# Side-chain choices in a minibinder for a PepSY domain-containing protein

The target is a PepSY domain-containing protein from Gammaproteobacteria.

Target sequence: MLRLMRMFLLLFAMMLAPNAVALTNQQPEVSKEQATELAQQRFPGKILKVQAESSQYRVRLMQENGRVVTVLVNNRTGQVKRDNK

Starting binder sequence: QHHHAAFAGAALAKLSPRARRRARRRFRRFLRRNLGDDDDDNADGLEENSPAYYSTLDSYVKPNGISDDDD

Backbone model:
């Protein structure tokens, strides 16, 4: 009896675990993956590096002409801007 | 085809094996020069030999002047 109930709990937990990946999309703000998508929408190119900063993501991508641009994505609002400094 | 794009894109597919090796070498150098070291735990870069790596390498070939003529 107890072993069978334990097996059910394990199977039940395993069925819930796949949803954890979908539920981990509980983002207070913008995720790193989301930031790359937003950056590429505004500045088409190949993603080279994504760096998480305290208030933003710094995305470096290579444009079709071979130039590397740095794009900043606000981690709260998703606002995208190019870093021209 | 997705699988061919993951291994070699249109520009890479046209290169000789020697030119492809040169492209990979120059691309690694390009990444190092432009992105620096990846010791920062907060950063995710291109994983070598990933589909994204090859897609990016393919896009790197033409604007950076890599061709069989340099063989």
């Amino acid at each position: 009896m107890l072993r069978l109930m334990r097996m059910f709990l394990l199977l039940f937990a395993m069925m819930l675990a796949p949803n954890a990946v979908a539920l981990t999309n509980q983002q207070p703000e913008v995720s790193k993956e989301q930031a790359t998508e937003l950056a590429q929408q505004r500045f088409p190119g190949k993603i080279l590096k994504v760096q998480a900063e305290s208030s933003q993501y710094r995305v470096r991508l290579m444009q079709e002409n071979g130039r590397v641009v740095t794009v900043l994505v606000n981690n709260r609002t998703g606002q995208v801007k190019r870093d021209n400094k | 085809q997705h699988h061919h794009a993951a291994f070699a894109g249109a520009a890479l597919a046209k290169l000789s094996p020697r030119a492809r090796r040169r492209a990979r070498r120059r691309f690694r150098r390009f990444l190092r020069r432009n992105l620096g070291d990846d010791d920062d735990d907060n950063a995710d870069g291109l994983e070598e030999n990933s589909p994204a790596y090859y897609s990016t390498l393919d896009s790197y070939v033409k604007p950076n002047g890599i061709s069989d003529d340099d063989d």

All structures and changes in binding described here are computed predictions, unconfirmed by measurement.

## The binder's strand and flanking helices

Problem: How does the starting binder respond to changing glycine 45 to valine in its strand and aspartate 69 to alanine in its tail?

Solution: Predicted affinity increases, and this candidate becomes the reference, the best design so far and the basis for further substitutions. Gly45 only grazes target Leu48 and Lys49, whereas Val45 rests against Lys49, and binder Phe30 gains contact with Leu48. Position 69 has no lasting contact either way. Valine's preference for strands may help, though its effect is not isolated.

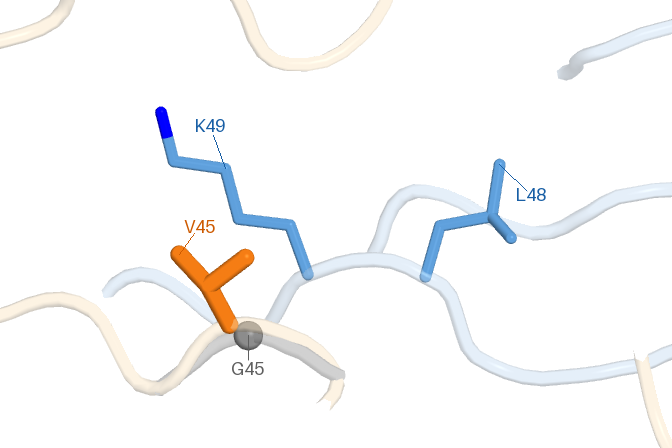
Glycine 45 to valine, with the old residue gray, the new one orange, and target Leu48 and Lys49 blue. Only one of the repeated predictions is pictured each time, with dashes for its possible hydrogen bonds; the text follows the consensus of the predictions, so the two can differ.

Problem: What follows from phenylalanine 30 to glutamine in helix 2, with alanine 43 to isoleucine in the strand?

Solution: The candidate ranks far lower and is dropped. In the reference, Phe30 lies against target Leu48, Met62 and Val68, and Ala43 against target Lys49 and Gln51. No reliable complex emerges for the candidate. Polar glutamine plausibly suits that hydrophobic patch poorly, but isoleucine may also contribute.

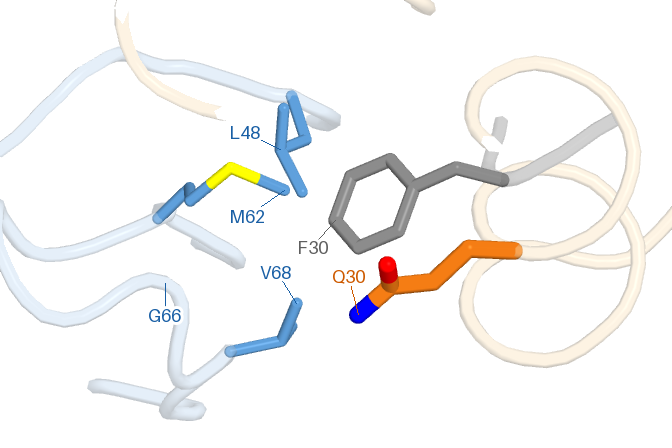
Phenylalanine 30 to glutamine, with target Leu48, Met62, Gly66 and Val68.

Problem: What does proline 63 to alanine, in helix 3, do alone?

Solution: The modelled interface improves, and Ala63 is kept. Proline touches target Asn65 and Gly66, while alanine retains only Asn65, and binder Phe30 loses target Leu48. These losses do not explain the gain. Alanine may support the helix better, since proline lacks a backbone amide hydrogen.

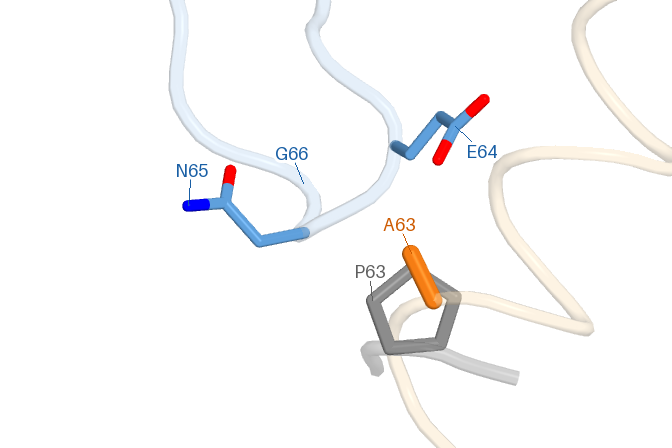
Proline 63 to alanine, with target Glu64, Asn65 and Gly66.

## Position 30 and residues in and around the strand

Problem: How does phenylalanine 30 to tryptophan fare alongside asparagine 42 to arginine, just before the strand?

Solution: Predicted affinity is about unchanged, so the reference stands. Trp30 adds target Leu48 to its contacts with Met62 and Val68, but binder Leu31 loses Leu48. Position 42 trades a backbone hydrogen bond with target Ala52 for one with target Lys32. These exchanges may roughly cancel.

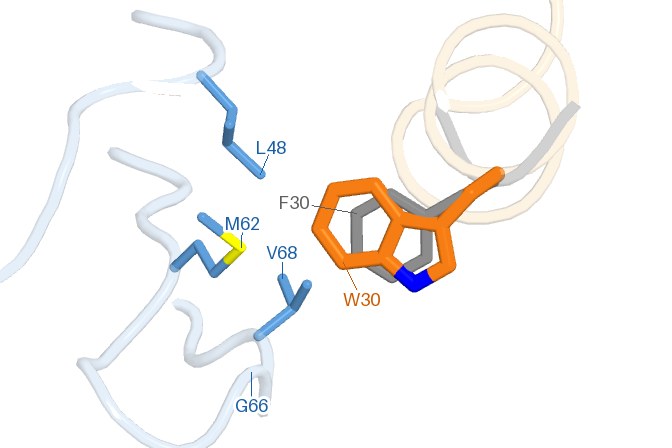
Phenylalanine 30 to tryptophan near target Leu48, Met62 and Val68, with the old binder laid onto the new pose.

Problem: What if phenylalanine 30 to tryptophan comes with alanine 43 to isoleucine?

Solution: This pairing ranks lower. Trp30 again reaches target Leu48, and Ile43 touches target Lys49 as well as Gln51, so added contact is no guarantee of a gain. Comparison with the previous candidate casts suspicion on isoleucine, although position 42 also differs.

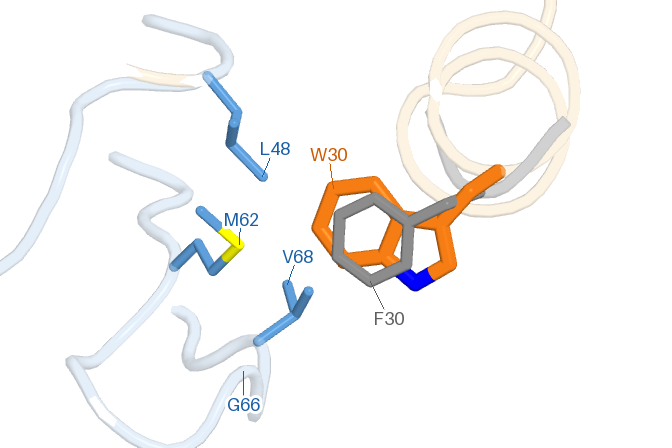
Phenylalanine 30 to tryptophan, with target Leu48, Met62, Gly66 and Val68.

Problem: What is the effect of phenylalanine 30 to valine with leucine 46 to valine, just after the strand?

Solution: Predicted affinity decreases. Val30 scarcely reaches target Met62 and Val68, although binder Phe27 now meets Met62. Val46 preserves leucine's packing and backbone hydrogen bond with target Leu48. Losing the ring at position 30 therefore seems the likelier cause.

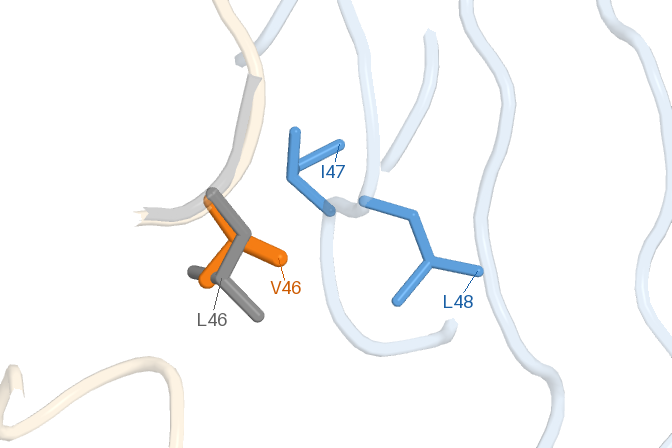
Leucine 46 to valine, with target Ile47 and Leu48.

Problem: In the loops flanking the strand, what comes of aspartate 41 to proline and glutamate 47 to lysine?

Solution: The candidate ranks higher and becomes the reference. Neither position holds a steady contact with the target before or after, so contacts offer no explanation. Proline might stiffen its loop, or reduced negative charge might ease repulsion within this acidic stretch of the binder.

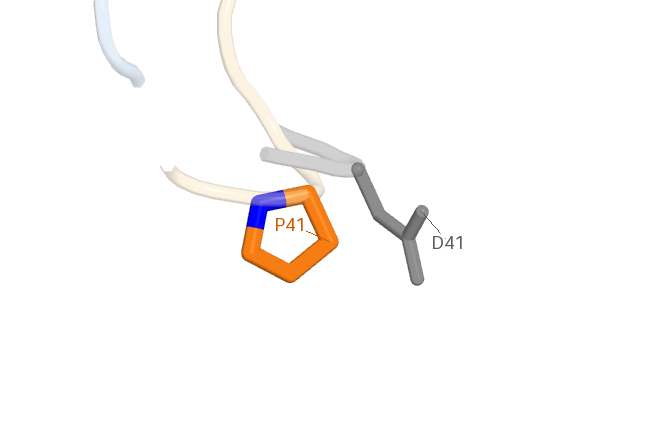
Aspartate 41 to proline, with no target residue close enough to draw.

## Along the target's strands

Problem: How do alanine 43 to glutamine and, in helix 3, threonine 56 to isoleucine fare together?

Solution: The modelled interface deteriorates. Gln43 replaces alanine's packing against target Lys49 with a hydrogen bond and still touches Gln51. Ile56 keeps threonine's contact with target Lys46 and adds Leu48 and Met62. These apparently useful contacts leave the decline unexplained.

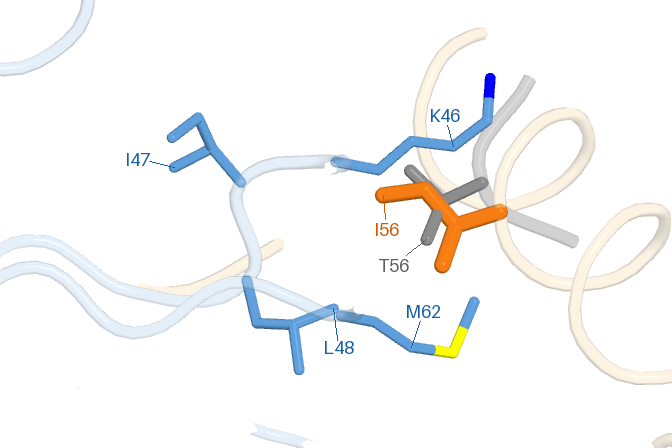
Threonine 56 to isoleucine, with target Lys46, Ile47, Leu48 and Met62.

Problem: What happens with leucine 35 to tyrosine in helix 2 and serine 55 to arginine in helix 3?

Solution: Predicted affinity decreases. Tyr35 retains target Leu48 and Lys49 but loses Arg60, while binder Phe30 gains Leu48. Arg55 gives up serine's hydrogen bond to target Lys46 and hardly meets it, perhaps because both are positively charged. Either loss could matter.

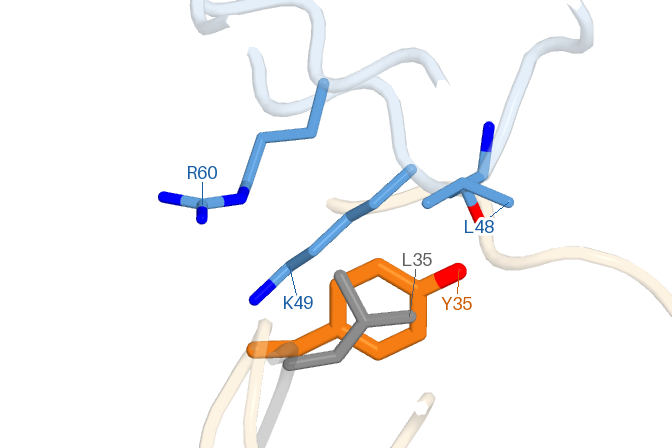
Leucine 35 to tyrosine, with target Leu48, Lys49 and Arg60.

Problem: Where does a candidate rank with leucine 31 to valine, in helix 2, and alanine 43 to valine?

Solution: It ranks far lower. Leu31 normally touches target Leu48, and Ala43 target Lys49 and Gln51, but this candidate cannot be placed with confidence. Valine is shorter and less suited to helices than leucine, yet bulkier than alanine, so either site could suffer.

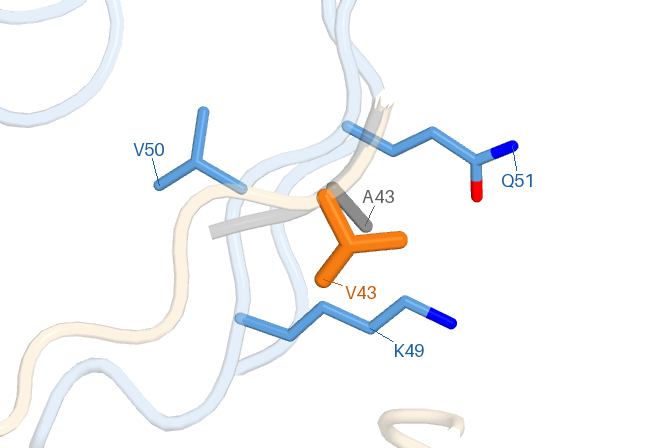
Alanine 43 to valine, with target Lys49, Val50 and Gln51.

Problem: What results from asparagine 34 to glutamate in helix 2 and aspartate 71 to glutamine at the binder's C-terminus?

Solution: Predicted affinity increases, and both substitutions enter the reference. Glu34 keeps the backbone hydrogen bond with target Arg60 and the packing against target Val68, while adding a salt bridge to Arg60. Position 71 forms no persistent contact in either version. The new charge pair is the likely explanation, though it is not tested alone.

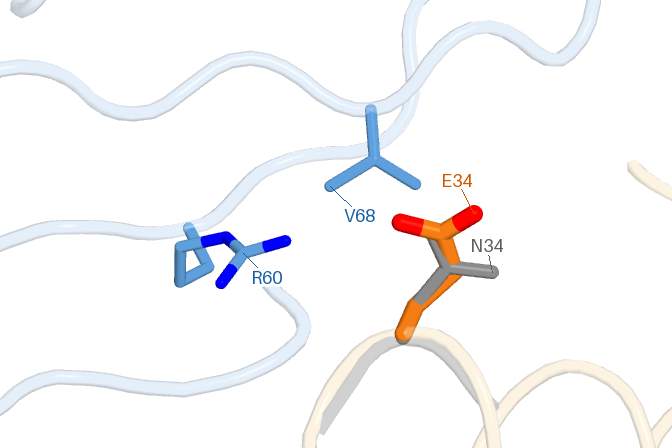
Asparagine 34 to glutamate, with target Arg60 and Val68.

## The target's Asn65 loop and binder positions 42 and 43

Problem: Within helix 3, what do tyrosine 60 to tryptophan and alanine 63 to asparagine do?

Solution: The candidate ranks lower. Trp60 contacts target Met62, as tyrosine does. Asn63 leaves target Asn65, touches Gly66 and hydrogen-bonds to the backbone of Glu64. Asparagine's weaker helix preference or tryptophan's bulk may outweigh that bond.

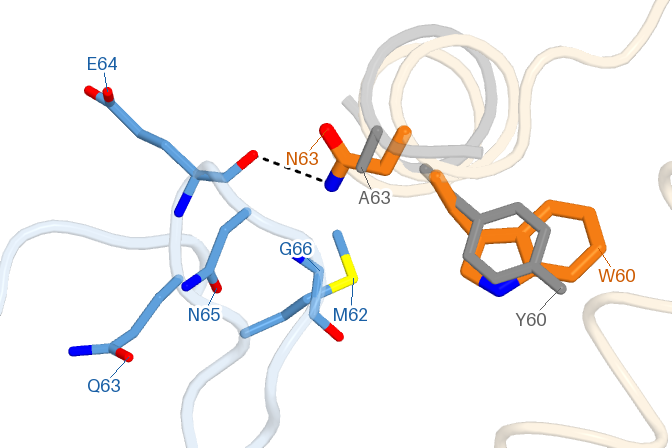
Alanine 63 to asparagine and tyrosine 60 to tryptophan, with target Met62 through Gly66.

Problem: How does asparagine 42 to threonine fare by itself?

Solution: The ranking stays about level, and Asn42 remains. Both residues make a backbone hydrogen bond with target Lys32, suggesting that the side chain matters little here.

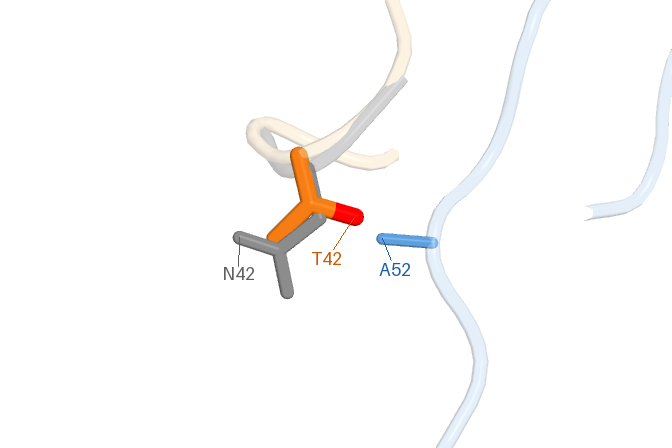
Asparagine 42 to threonine, with target Ala52.

Problem: What follows from alanine 43 to glycine with alanine 63 to leucine?

Solution: The modelled interface deteriorates sharply. Gly43 loses alanine's packing against target Gln51 and only skims that strand. Leu63 spreads beyond target Asn65 to Met62, Glu64 and Gly66, while binder Tyr60 loses Met62 and binder Glu34 loses its salt bridge. Glycine may loosen the strand, and leucine may displace Tyr60.

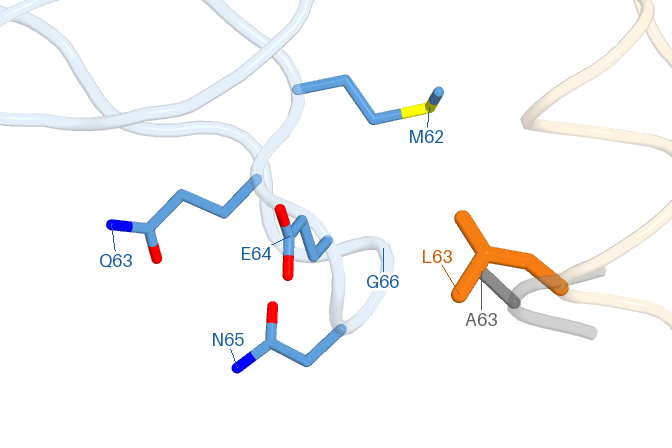
Alanine 63 to leucine, with target Met62 through Gly66.

Problem: What happens when glutamate 34 to asparagine and alanine 63 to proline restore the starting residues?

Solution: Predicted affinity decreases greatly. Asn34 loses the salt bridge to target Arg60 while keeping the other contacts, and Pro63 regains target Gly66. This agrees with the earlier gains at these positions, without showing how the cost is shared.

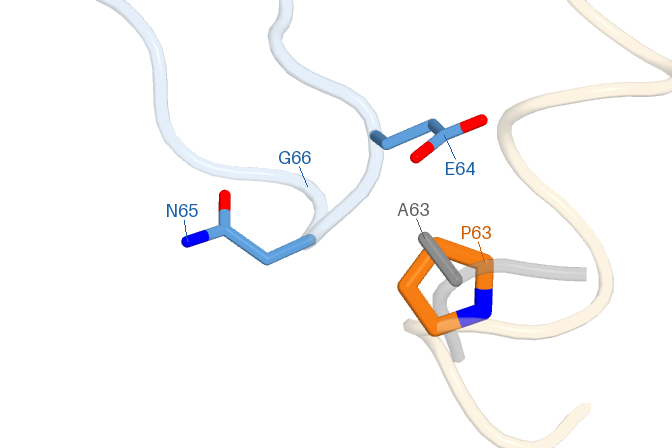
Alanine 63 to proline, with target Glu64, Asn65 and Gly66.

## Around target Leu48 and Lys49

Problem: How does leucine 35 to glutamate fare with asparagine 42 to glutamine?

Solution: This candidate ranks lower. Glu35 touches target Lys49 and forms a backbone hydrogen bond with it, but loses leucine's packing against Leu48 and Arg60. Binder Phe30 picks up Leu48, and Gln42 preserves the bond with target Lys32. Leucine's nonpolar fit appears more valuable than a negative charge, even beside basic residues.

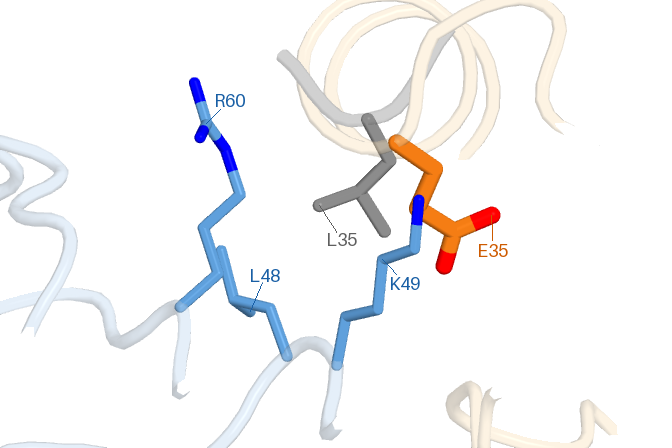
Leucine 35 to glutamate, with target Leu48, Lys49 and Arg60.

Problem: What does alanine 43 to tyrosine do alone?

Solution: The modelled interface deteriorates. Tyr43 touches target Lys49 in addition to Gln51, and binder Leu35 gains a backbone hydrogen bond with Lys49. The contacts do not account for the decline, but this isolated substitution supports the inference that position 43 accommodates bulk poorly.

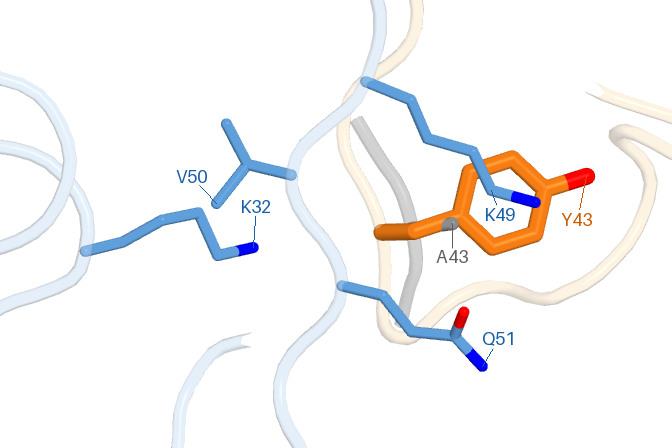
Alanine 43 to tyrosine, with target Lys32, Lys49, Val50 and Gln51.

Problem: What is the effect of leucine 46 to phenylalanine with threonine 56 to phenylalanine?

Solution: The candidate ranks far lower. In the reference, Leu46 packs against and hydrogen-bonds with target Leu48, and Thr56 rests on target Lys46. The candidate's placement is too uncertain to assign contacts. The rings might crowd this region, but neither can be singled out.

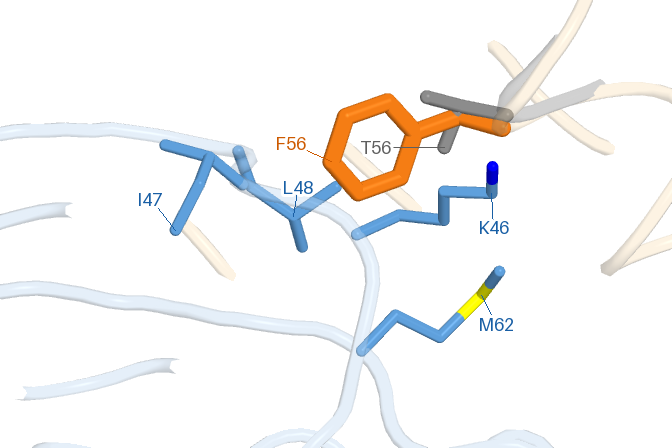
Threonine 56 to phenylalanine near target Lys46, Leu48 and Met62, with the candidate laid onto the reference's pose.

## The whole interface

The best design is the reference established by asparagine 34 to glutamate and aspartate 71 to glutamine. It also carries Pro41, Val45, Lys47, Ala63 and Ala69, ranks far higher than the start, and has a confidently predicted interface.

Final sequence: QHHHAAFAGAALAKLSPRARRRARRRFRRFLRRELGDDDDPNADVLKENSPAYYSTLDSYVKANGISDADQ

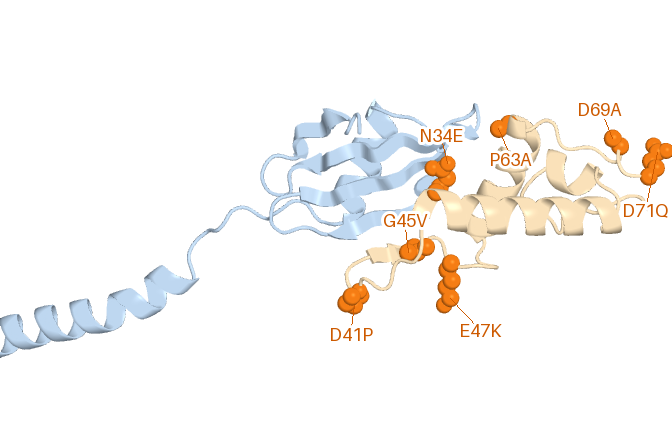
The final complex, with the target pale blue, the binder pale orange, and side chains that differ from the start as orange spheres.

The predictions favor a binder that pairs its backbone with the target's strand, through binder Asp44 to target Val50 and binder Leu46 to target Leu48. Between them, binder Val45 lies against target Lys49. Hydrophobic side chains cover the neighboring patch: binder Phe30 on target Met62 and Val68, binder Leu31 and Leu35 on target Leu48, and binder Tyr60 on target Met62.

Around this core, they favor acidic binder residues Glu34, Asp38 and Asp44 opposite target Arg60, Lys49 and Lys32, respectively. Binder Asp40 hydrogen-bonds to target Gln51, and the binder's small polar Ser55, Thr56 and Ser59 meet target Lys46. Alanine is the preferred residue among those tried at 43 and 63, while position 42 appears tolerant.

The predictions argue directly against tyrosine at 43 and proline at 63. Less certainly, because the substitutions come in pairs, they discourage other replacements for those alanines, small or polar residues at 30, replacing the leucines at 31, 35 and 46, and added bulk at 55, 56 or 60.